# Substitutions in a minibinder against Peptidase M15A

The target was Peptidase M15A from Alphaproteobacteria.

Target sequence: MEQKQLSPHFTLAELTHSSLALRRGLPNQPGAGAVVNLTRLARHILEPVRVHFARPFRPSSGFRSLAVNRLLGSKDSSQHITGQAVDFELAAIPNRLLANWIKDNLVFDQLILEFYRPDEPASGWVHCSYRAGDNRQQSLIFDGITYREF

Starting binder: RDLRRRFEYFDDPQEFIYEFLVRGLGLGPGIDPDTLSEFFSQNPDFLDEFFRFFRRVYKRQRRRDRLYRRRR

Backbone model:
């Protein structure tokens, strides 16, 4: 299952890979519901980004088991635990431009430009989530202190 | 604390943030990563240091990783 192609450019293995899980000897295997959610992420978010920018990329974080998520100090409510969120960035594409394109062109639940400041266009990364049927279309920038809408 | 030796390869940026607070700044195990916004609001020089280290360490590492794992 981890070698399963979820979409033309993205596999289950890369959306469930965790260096932390490997170092700590923890499994990071999604249940069937999370696999469905990761497939929706790949189809609705990752593939449009990949095609539009014409640049290969590998998400930095996708599915997190509850144990992995807790080791990272993240809340149990994280959408990474359900396979609904992914963190990524593209080589040579400023994260603000990437986030702006997603905001203007895609349907998403939450889009966060994480740890971004304007005087450093390459700062931060993009966090994006997707839900079947109930997407908030919420877009935020986090500068390390506050979240603000954009 | 030896920052050159402490930062392992991290694909998940949240792990880098947690390790930076605990290991990189020497703040000890008592700081909760979920409250880091409060910490940075009280210590803006450390936020600047975070952005500097994130760029120099995490981003540089991610750029090298993408070059060697070409394509998808």
């Amino acid at each position: 299952m981890e070698q399963k192609q979820l979409s033309p450019h993205f596999t289950l293995a890369e959306l469930t890979h965790s260096s932390l899980a490997l170092r700590r000897g923890l499994p990071n295997q999604p249940g069937a519901g999370a696999v469905v959610n990761l497939t929706r992420l790949a189809r609705h978010i990752l593939e449009p980004v990949r095609v539009h920018f014409a640049r290969p990329f590998r998400p930095s974080s996708g599915f997190r088991s509850l144990a992995v998520n807790r080791l990272l100090g993240s809340k149990d409510s994280s959408q990474h635990i359900t396979g609904q969120a992914v963190d990524f960035e593209l080589a040579a594409i400023p994260n603000r431009l990437l986030a702006n394109w997603i905001k203007d062109n895609l349907v998403f639940d939450q889009l966060i430009l994480e740890f971004y400041r304007p005087d450093e266009p390459a700062s931060g990364w993009v966090h994006c989530s997707y839900r079947a049927g109930d997407n908030r279309q919420q877009s935020l920038i986090f500068d390390g202190i506050t979240y603000r809408e954009f | 604390r030896d920052l050159r030796r402490r930062f392992e390869y991290f694909d998940d940026p949240q792990e880098f943030i947690y390790e930076f607070l605990v290991r990189g700044l020497g703040l000890g195990p008592g700081i909760d990563p979920d409250t880091l916004s409060e910490f940075f609001s009280q210590n803006p020089d450390f936020l600047d240091e975070f952005f500097r280290f994130f760029r120099r360490v995490y981003k540089r590492q991610r750029r090298r990783d993408r070059l060697y794992r070409r394509r998808r």

All structures and binding changes described here are computational predictions, not experimental observations.

## The loop before helix 2 and the helical contacts

Against the starting design, the first current lead, the variant with Tyr9 to Trp and Arg62 to Lys was predicted to bind about equally well. Loop residue 9 kept its backbone hydrogen bond to target Arg23 and added one to target Ser19. On helix 4, Arg62 had bonded to the backbone of target Arg58, close to its like charge, whereas lysine bonded to target Ser60. These looked like even trades, and neither was kept.

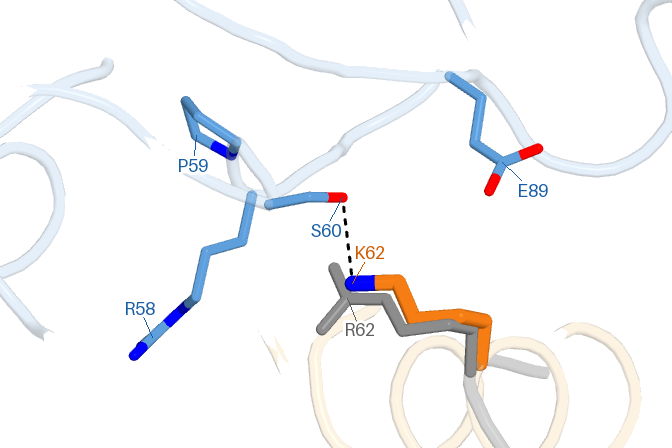
Arg62 to Lys near target Arg58, Ser60 and Glu89, with the old side chain gray, the new one orange and target residues blue. The close-ups each come from a single predicted structure, whose polar contacts are dashed; the description keeps to bonds found in a majority of the models.

Next came Asp11 to Arg, Phe40 to Met and Arg72 to Lys, giving a looser predicted binder than the current lead. Loop residue Asp11 had hydrogen-bonded to target His17 and Ser19; arginine lost those bonds and brought positive charge near target Arg58. On helix 3, methionine gave up Phe40's packing against target Phe115 and Gly144. Either change could explain the decline, since terminal residue 72 only grazed the target.

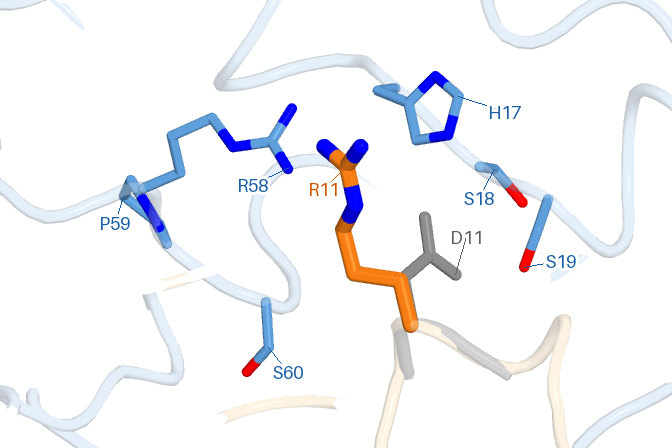
Asp11 to Arg beside target His17, Ser19, Arg58 and Ser60.

Tyr18 to Phe, Phe51 to Leu and Lys59 to Pro together weakened predicted binding. Phe18, on helix 2, gained packing against target Leu72 and Gly73, but helix 4 lost contacts. Leu51 still reached target Phe115 and Arg117, though no longer Tyr116 or Ser123. Proline removed Lys59's salt bridge to target Glu89 and its hydrogen bonds to the backbone of target Ala122 and Gly124, and may also have strained the helix.

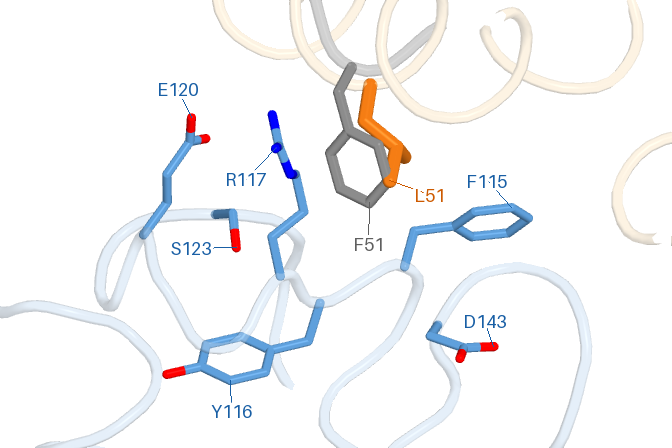
Phe51 to Leu among target Phe115, Tyr116, Arg117 and Ser123.

The variant with Gln14 to Leu and Asp34 to Ser was probably as good a binder as the current lead. Leucine, on helix 2, still rested against target Leu72 but could not make glutamine's hydrogen bond to its backbone. New bonds from the binder's loop backbone to target Ser19 may have compensated. Residue 34, on helix 3, only brushed target Lys75 in either form. Neither substitution was retained.

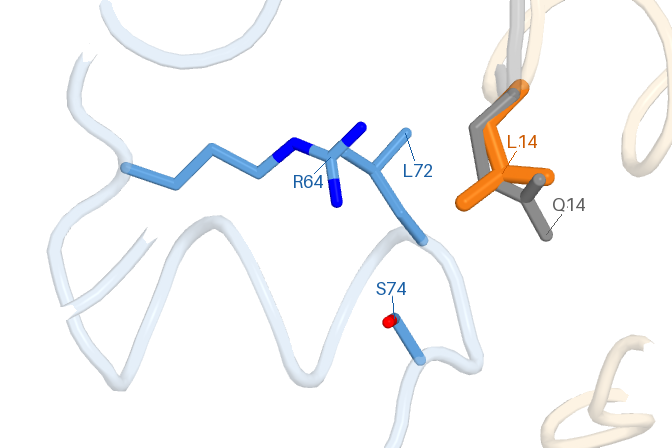
Gln14 to Leu near target Arg64, Leu72 and Ser74.

## The surface around target Phe115 and Ile145

With Ser37 to Ala and Phe40 to Trp, the modelled binder held the target more loosely than the current lead. Both positions lie on helix 3. Alanine lost most of serine's contact with target Phe142 and Ile145, while tryptophan met target Gly144 but not Phe115. Like methionine, it failed to reproduce phenylalanine's fit, suggesting that shape mattered as well as hydrophobicity, although neither was tested alone.

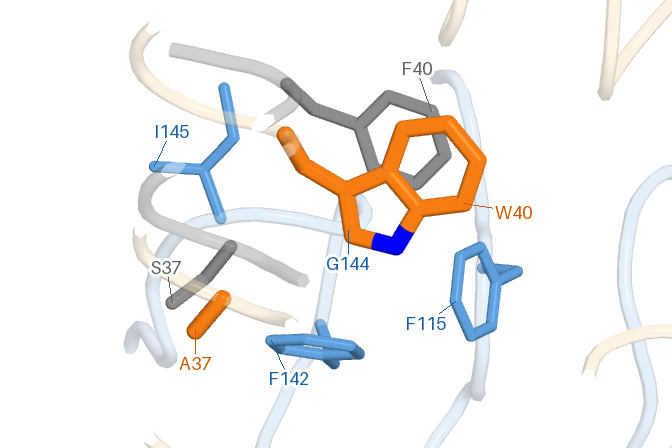
Phe40 to Trp and Ser37 to Ala beside target Phe115, Phe142, Gly144 and Ile145.

Pro13 to Gly, Leu36 to Lys and Arg66 to Gln made the design bind worse in the prediction. Each gave up packing: Pro13 on helix 2 against target Trp125, Leu36 on helix 3 against target Phe115, and Arg66 on helix 4 against target Ala91. Binder Gln14 also shifted from target Leu72 to Trp125. Glycine may have loosened the start of helix 2, and lysine may have suited its nonpolar surroundings poorly, but the effects could not be separated.

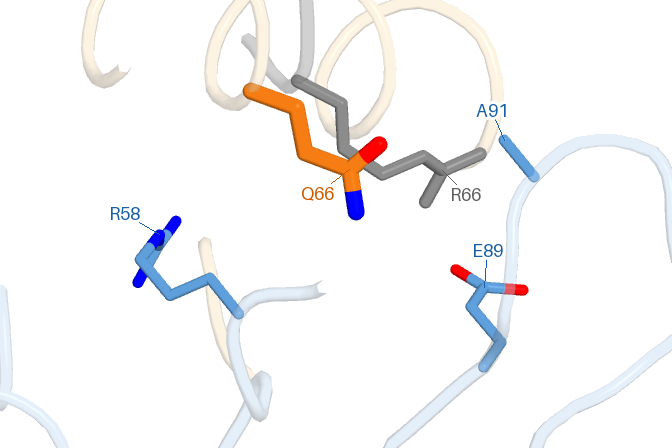
Arg66 to Gln near target Arg58, Glu89 and Ala91.

Compared with the current lead, the variant with Ser37 to Thr and Asp48 to Glu was expected to bind about as well. Threonine kept contact with target Ile145, though not Phe142, and Glu48 on helix 4 preserved the salt bridge to target Arg117. Both conservative substitutions appeared tolerable, but neither was carried forward.

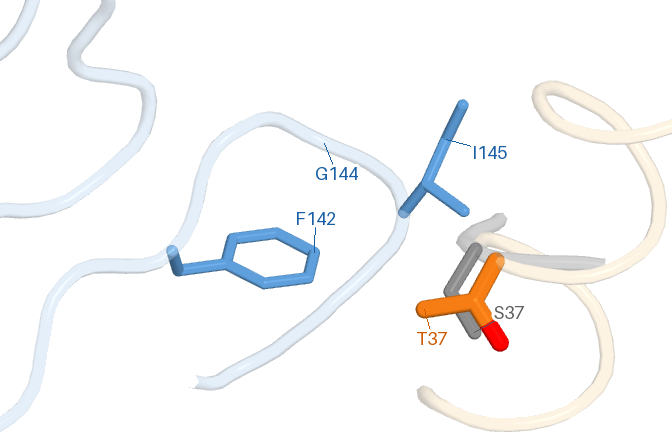
Ser37 to Thr beside target Phe142, Gly144 and Ile145.

## Helix 4 and the binder's tail

The combination of Ile17 to Val, Lys59 to Glu and Arg66 to Val gave a weaker computed binder than the current lead. Val17, on helix 2, still lay against target Phe115 and Trp125, but residues 59 and 66 lost steady contact with the target. Glutamate could neither pair with target Glu89 nor donate lysine's hydrogen bonds. Together with the Pro59 variant, this suggested that Lys59 was an anchor.

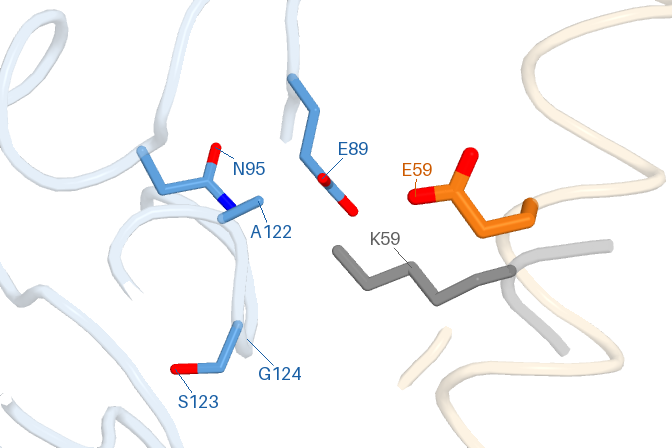
Lys59 to Glu near target Glu89, Ala122 and Gly124.

Asp34 to Lys and Arg72 to Phe left predicted binding essentially unchanged. Both original residues had been peripheral, and neither replacement made steady contact, which probably explained the indifference. Binder Asp11 lost its bond to target His17 without evident cost. The current lead stayed in place.

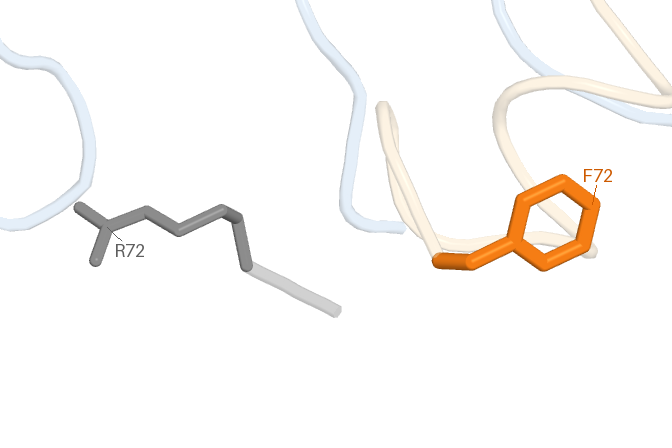
Arg72 to Phe, with the old binder laid onto the new pose and no target residue near enough to draw.

## Around target Arg64, Phe115 and Trp125

Relative to the current lead, the variant with Asp12 to Arg and Ile17 to Glu was predicted to be a far weaker binder. It could not be placed reliably on the target, so only the old contacts offered clues. Loop residue Asp12 had hydrogen-bonded to target Ser61 and paired with Arg64, despite the nearby target Asp87. Arginine reversed that charge, while glutamate put a charge where Ile17 had met target Phe115 and Trp125. Either could have been disruptive.

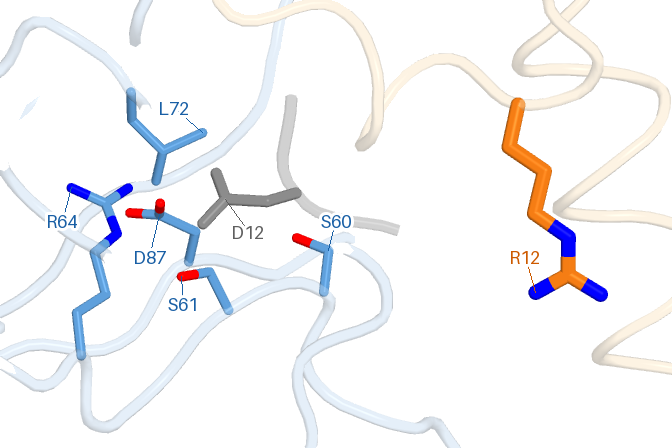
Asp12 to Arg near target Ser61, Arg64 and Asp87, with the variant laid onto the earlier design's pose.

Leu47 to Phe, Phe50 to Glu and Arg72 to Tyr yielded a much looser predicted binder than the current lead, again without a trustworthy binding arrangement. On helix 4, Leu47 had contacted target Ile145 and Phe50 had contacted target Phe115. Burying glutamate there would probably be costly, and the larger Phe47 may have crowded its neighbors. Residue 72 was a less likely cause, having already tolerated an aromatic ring.

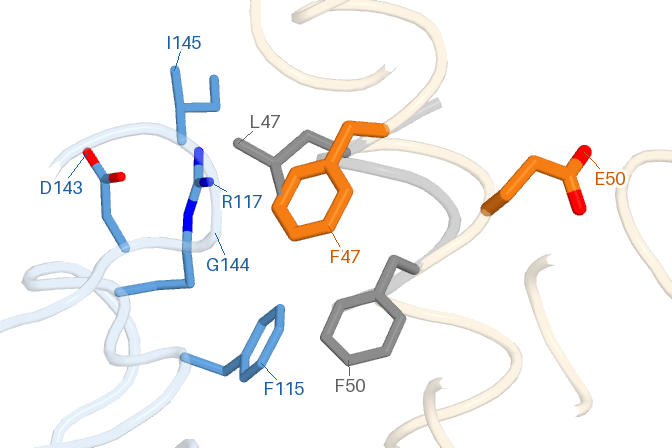
Leu47 to Phe and Phe50 to Glu near target Phe115, Gly144 and Ile145.

Asp12 to Val, Glu15 to Asn and Phe50 to Tyr made predicted binding far worse, and the binder's position was uncertain. The substitutions removed the acids that had paired with target Arg64 and Arg23, and shortened residue 15 on helix 2, which had lain against target Leu20 and Leu72. Tyrosine also added a hydroxyl to the ring that had met target Phe115. Losing the salt bridges was a plausible cause, but not an isolated one.

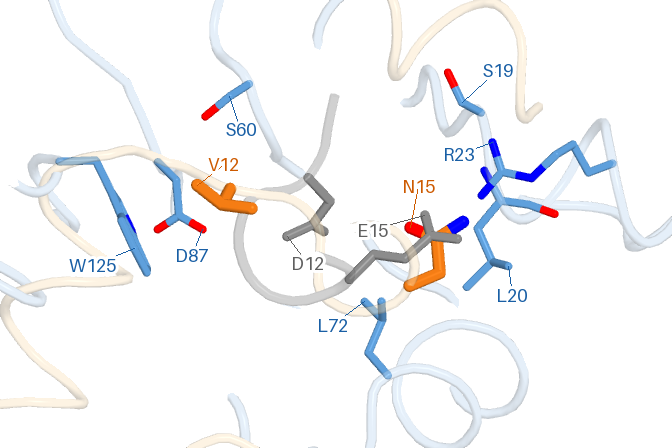
Glu15 to Asn and Asp12 to Val near target Leu20, Arg23, Leu72 and Asp87, with the variant laid onto the earlier design's pose.

The variant with Ser41 to Val and Phe54 to Tyr was probably a weaker binder than the current lead. Residue 41 on helix 3 still touched target Ile145, and residue 54 on helix 4 still touched target Gly124 and Trp125. Binder Lys59 lost its packing against target Glu89, but otherwise the contacts did little to explain the decline.

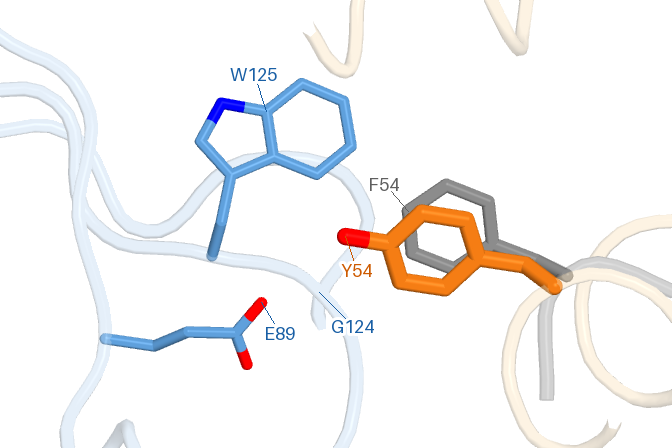
Phe54 to Tyr beside target Glu89, Gly124 and Trp125.

## Near target Ser19 and Arg117

With Phe10 to Val and Leu36 to Ala, the binder was predicted to be tighter than the current lead. Both smaller side chains gave up packing, Phe10 in the loop against target Arg23 and Leu36 against target Phe115. However, the backbone of binder Tyr9 and Asp11 gained hydrogen bonds to target Ser19, and binder Leu47 reached target Phe115. Less bulk may have let the binder settle, though similar loop bonds had appeared earlier without benefit. Leu36's own contact seemed dispensable. Both substitutions were carried forward as the new current lead.

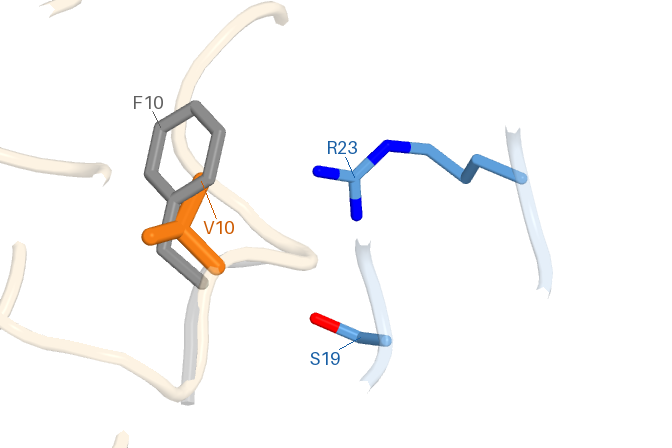
Phe10 to Val beside target Ser19 and Arg23.

Adding Asp11 to Thr, Tyr18 to Gln and Arg69 to Tyr improved predicted binding further. Threonine retained hydrogen bonds to target Ser19, unlike the earlier arginine, while releasing target His17. Tyr18 had by now been resting on target Leu72 and Gly73; glutamine kept the Leu72 contact and bonded to its backbone. On helix 4, Tyr69 preserved packing against target Arg58 without arginine's like charge. Binder Gln14 and Glu15 gained hydrogen bonds, while binder Tyr9 and Ser37 lost theirs. Better polar pairing and less repulsion may both have helped, and all three substitutions entered the current lead.

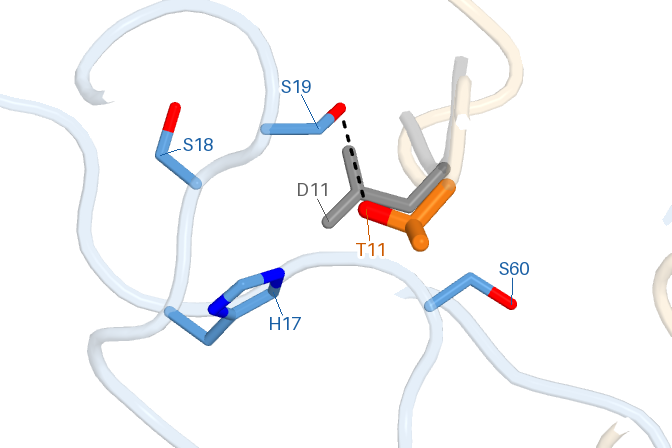
Asp11 to Thr beside target His17, Ser19 and Ser60.

Against this current lead, the variant with Asp48 to Glu and Val57 to Ile was expected to be an equally good binder. Both positions lie on helix 4. Either acid at 48 paired with target Arg117, as before, and neither residue at 57 made steady contact with the target. The substitutions were not kept.

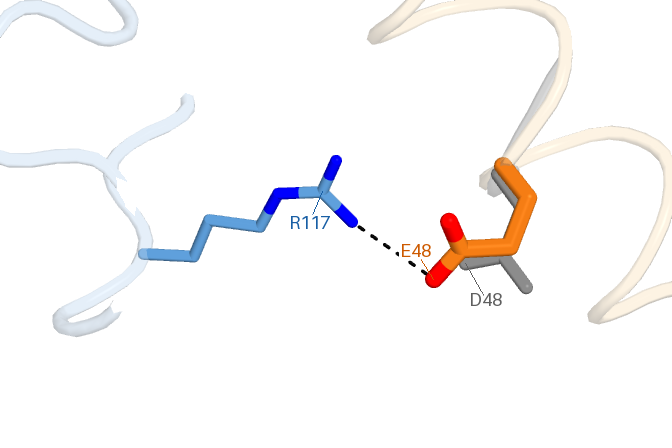
Asp48 to Glu beside target Arg117.

## What the target wants from a binder

The best predicted binder carried Phe10 to Val, Asp11 to Thr, Tyr18 to Gln, Leu36 to Ala and Arg69 to Tyr, and its interface was modelled with confidence.

Final binder: RDLRRRFEYVTDPQEFIQEFLVRGLGLGPGIDPDTASEFFSQNPDFLDEFFRFFRRVYKRQRRRDRLYYRRR

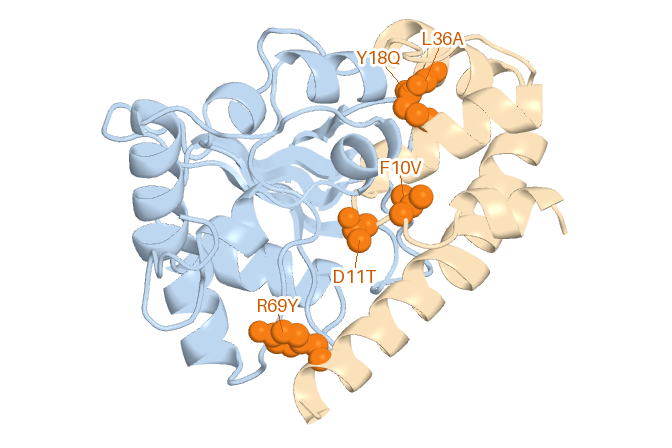
The final complex, with the target pale blue, the binder pale orange and side chains that differ from the start shown as orange spheres.

The predictions favored a nonpolar core over target Phe115, Trp125 and Ile145, supplied by binder Pro13, Ile17, Phe40, Leu47, Phe50, Phe51 and Phe54. Around it they favored complementary charges: binder Asp12 for target Arg64, Glu15 for target Arg23, either acid at 48 for target Arg117, and Lys59 for target Glu89. Binder Arg55 also paired with target Glu120, but was never varied.

At the edges, the favored design had small residues at binder positions 10 and 36, a compact hydrogen-bonding residue at 11 for target Ser19, glutamine at 18 for the backbone of target Leu72, and an uncharged ring at 69 against target Arg58. Binder positions 34, 57 and 72 appeared permissive.

The predictions argued against putting charge in the core, replacing its phenylalanines, removing the charged anchors or adding positive charge near target Arg58. Because every variant combined substitutions, these preferences remain inferences about individual positions.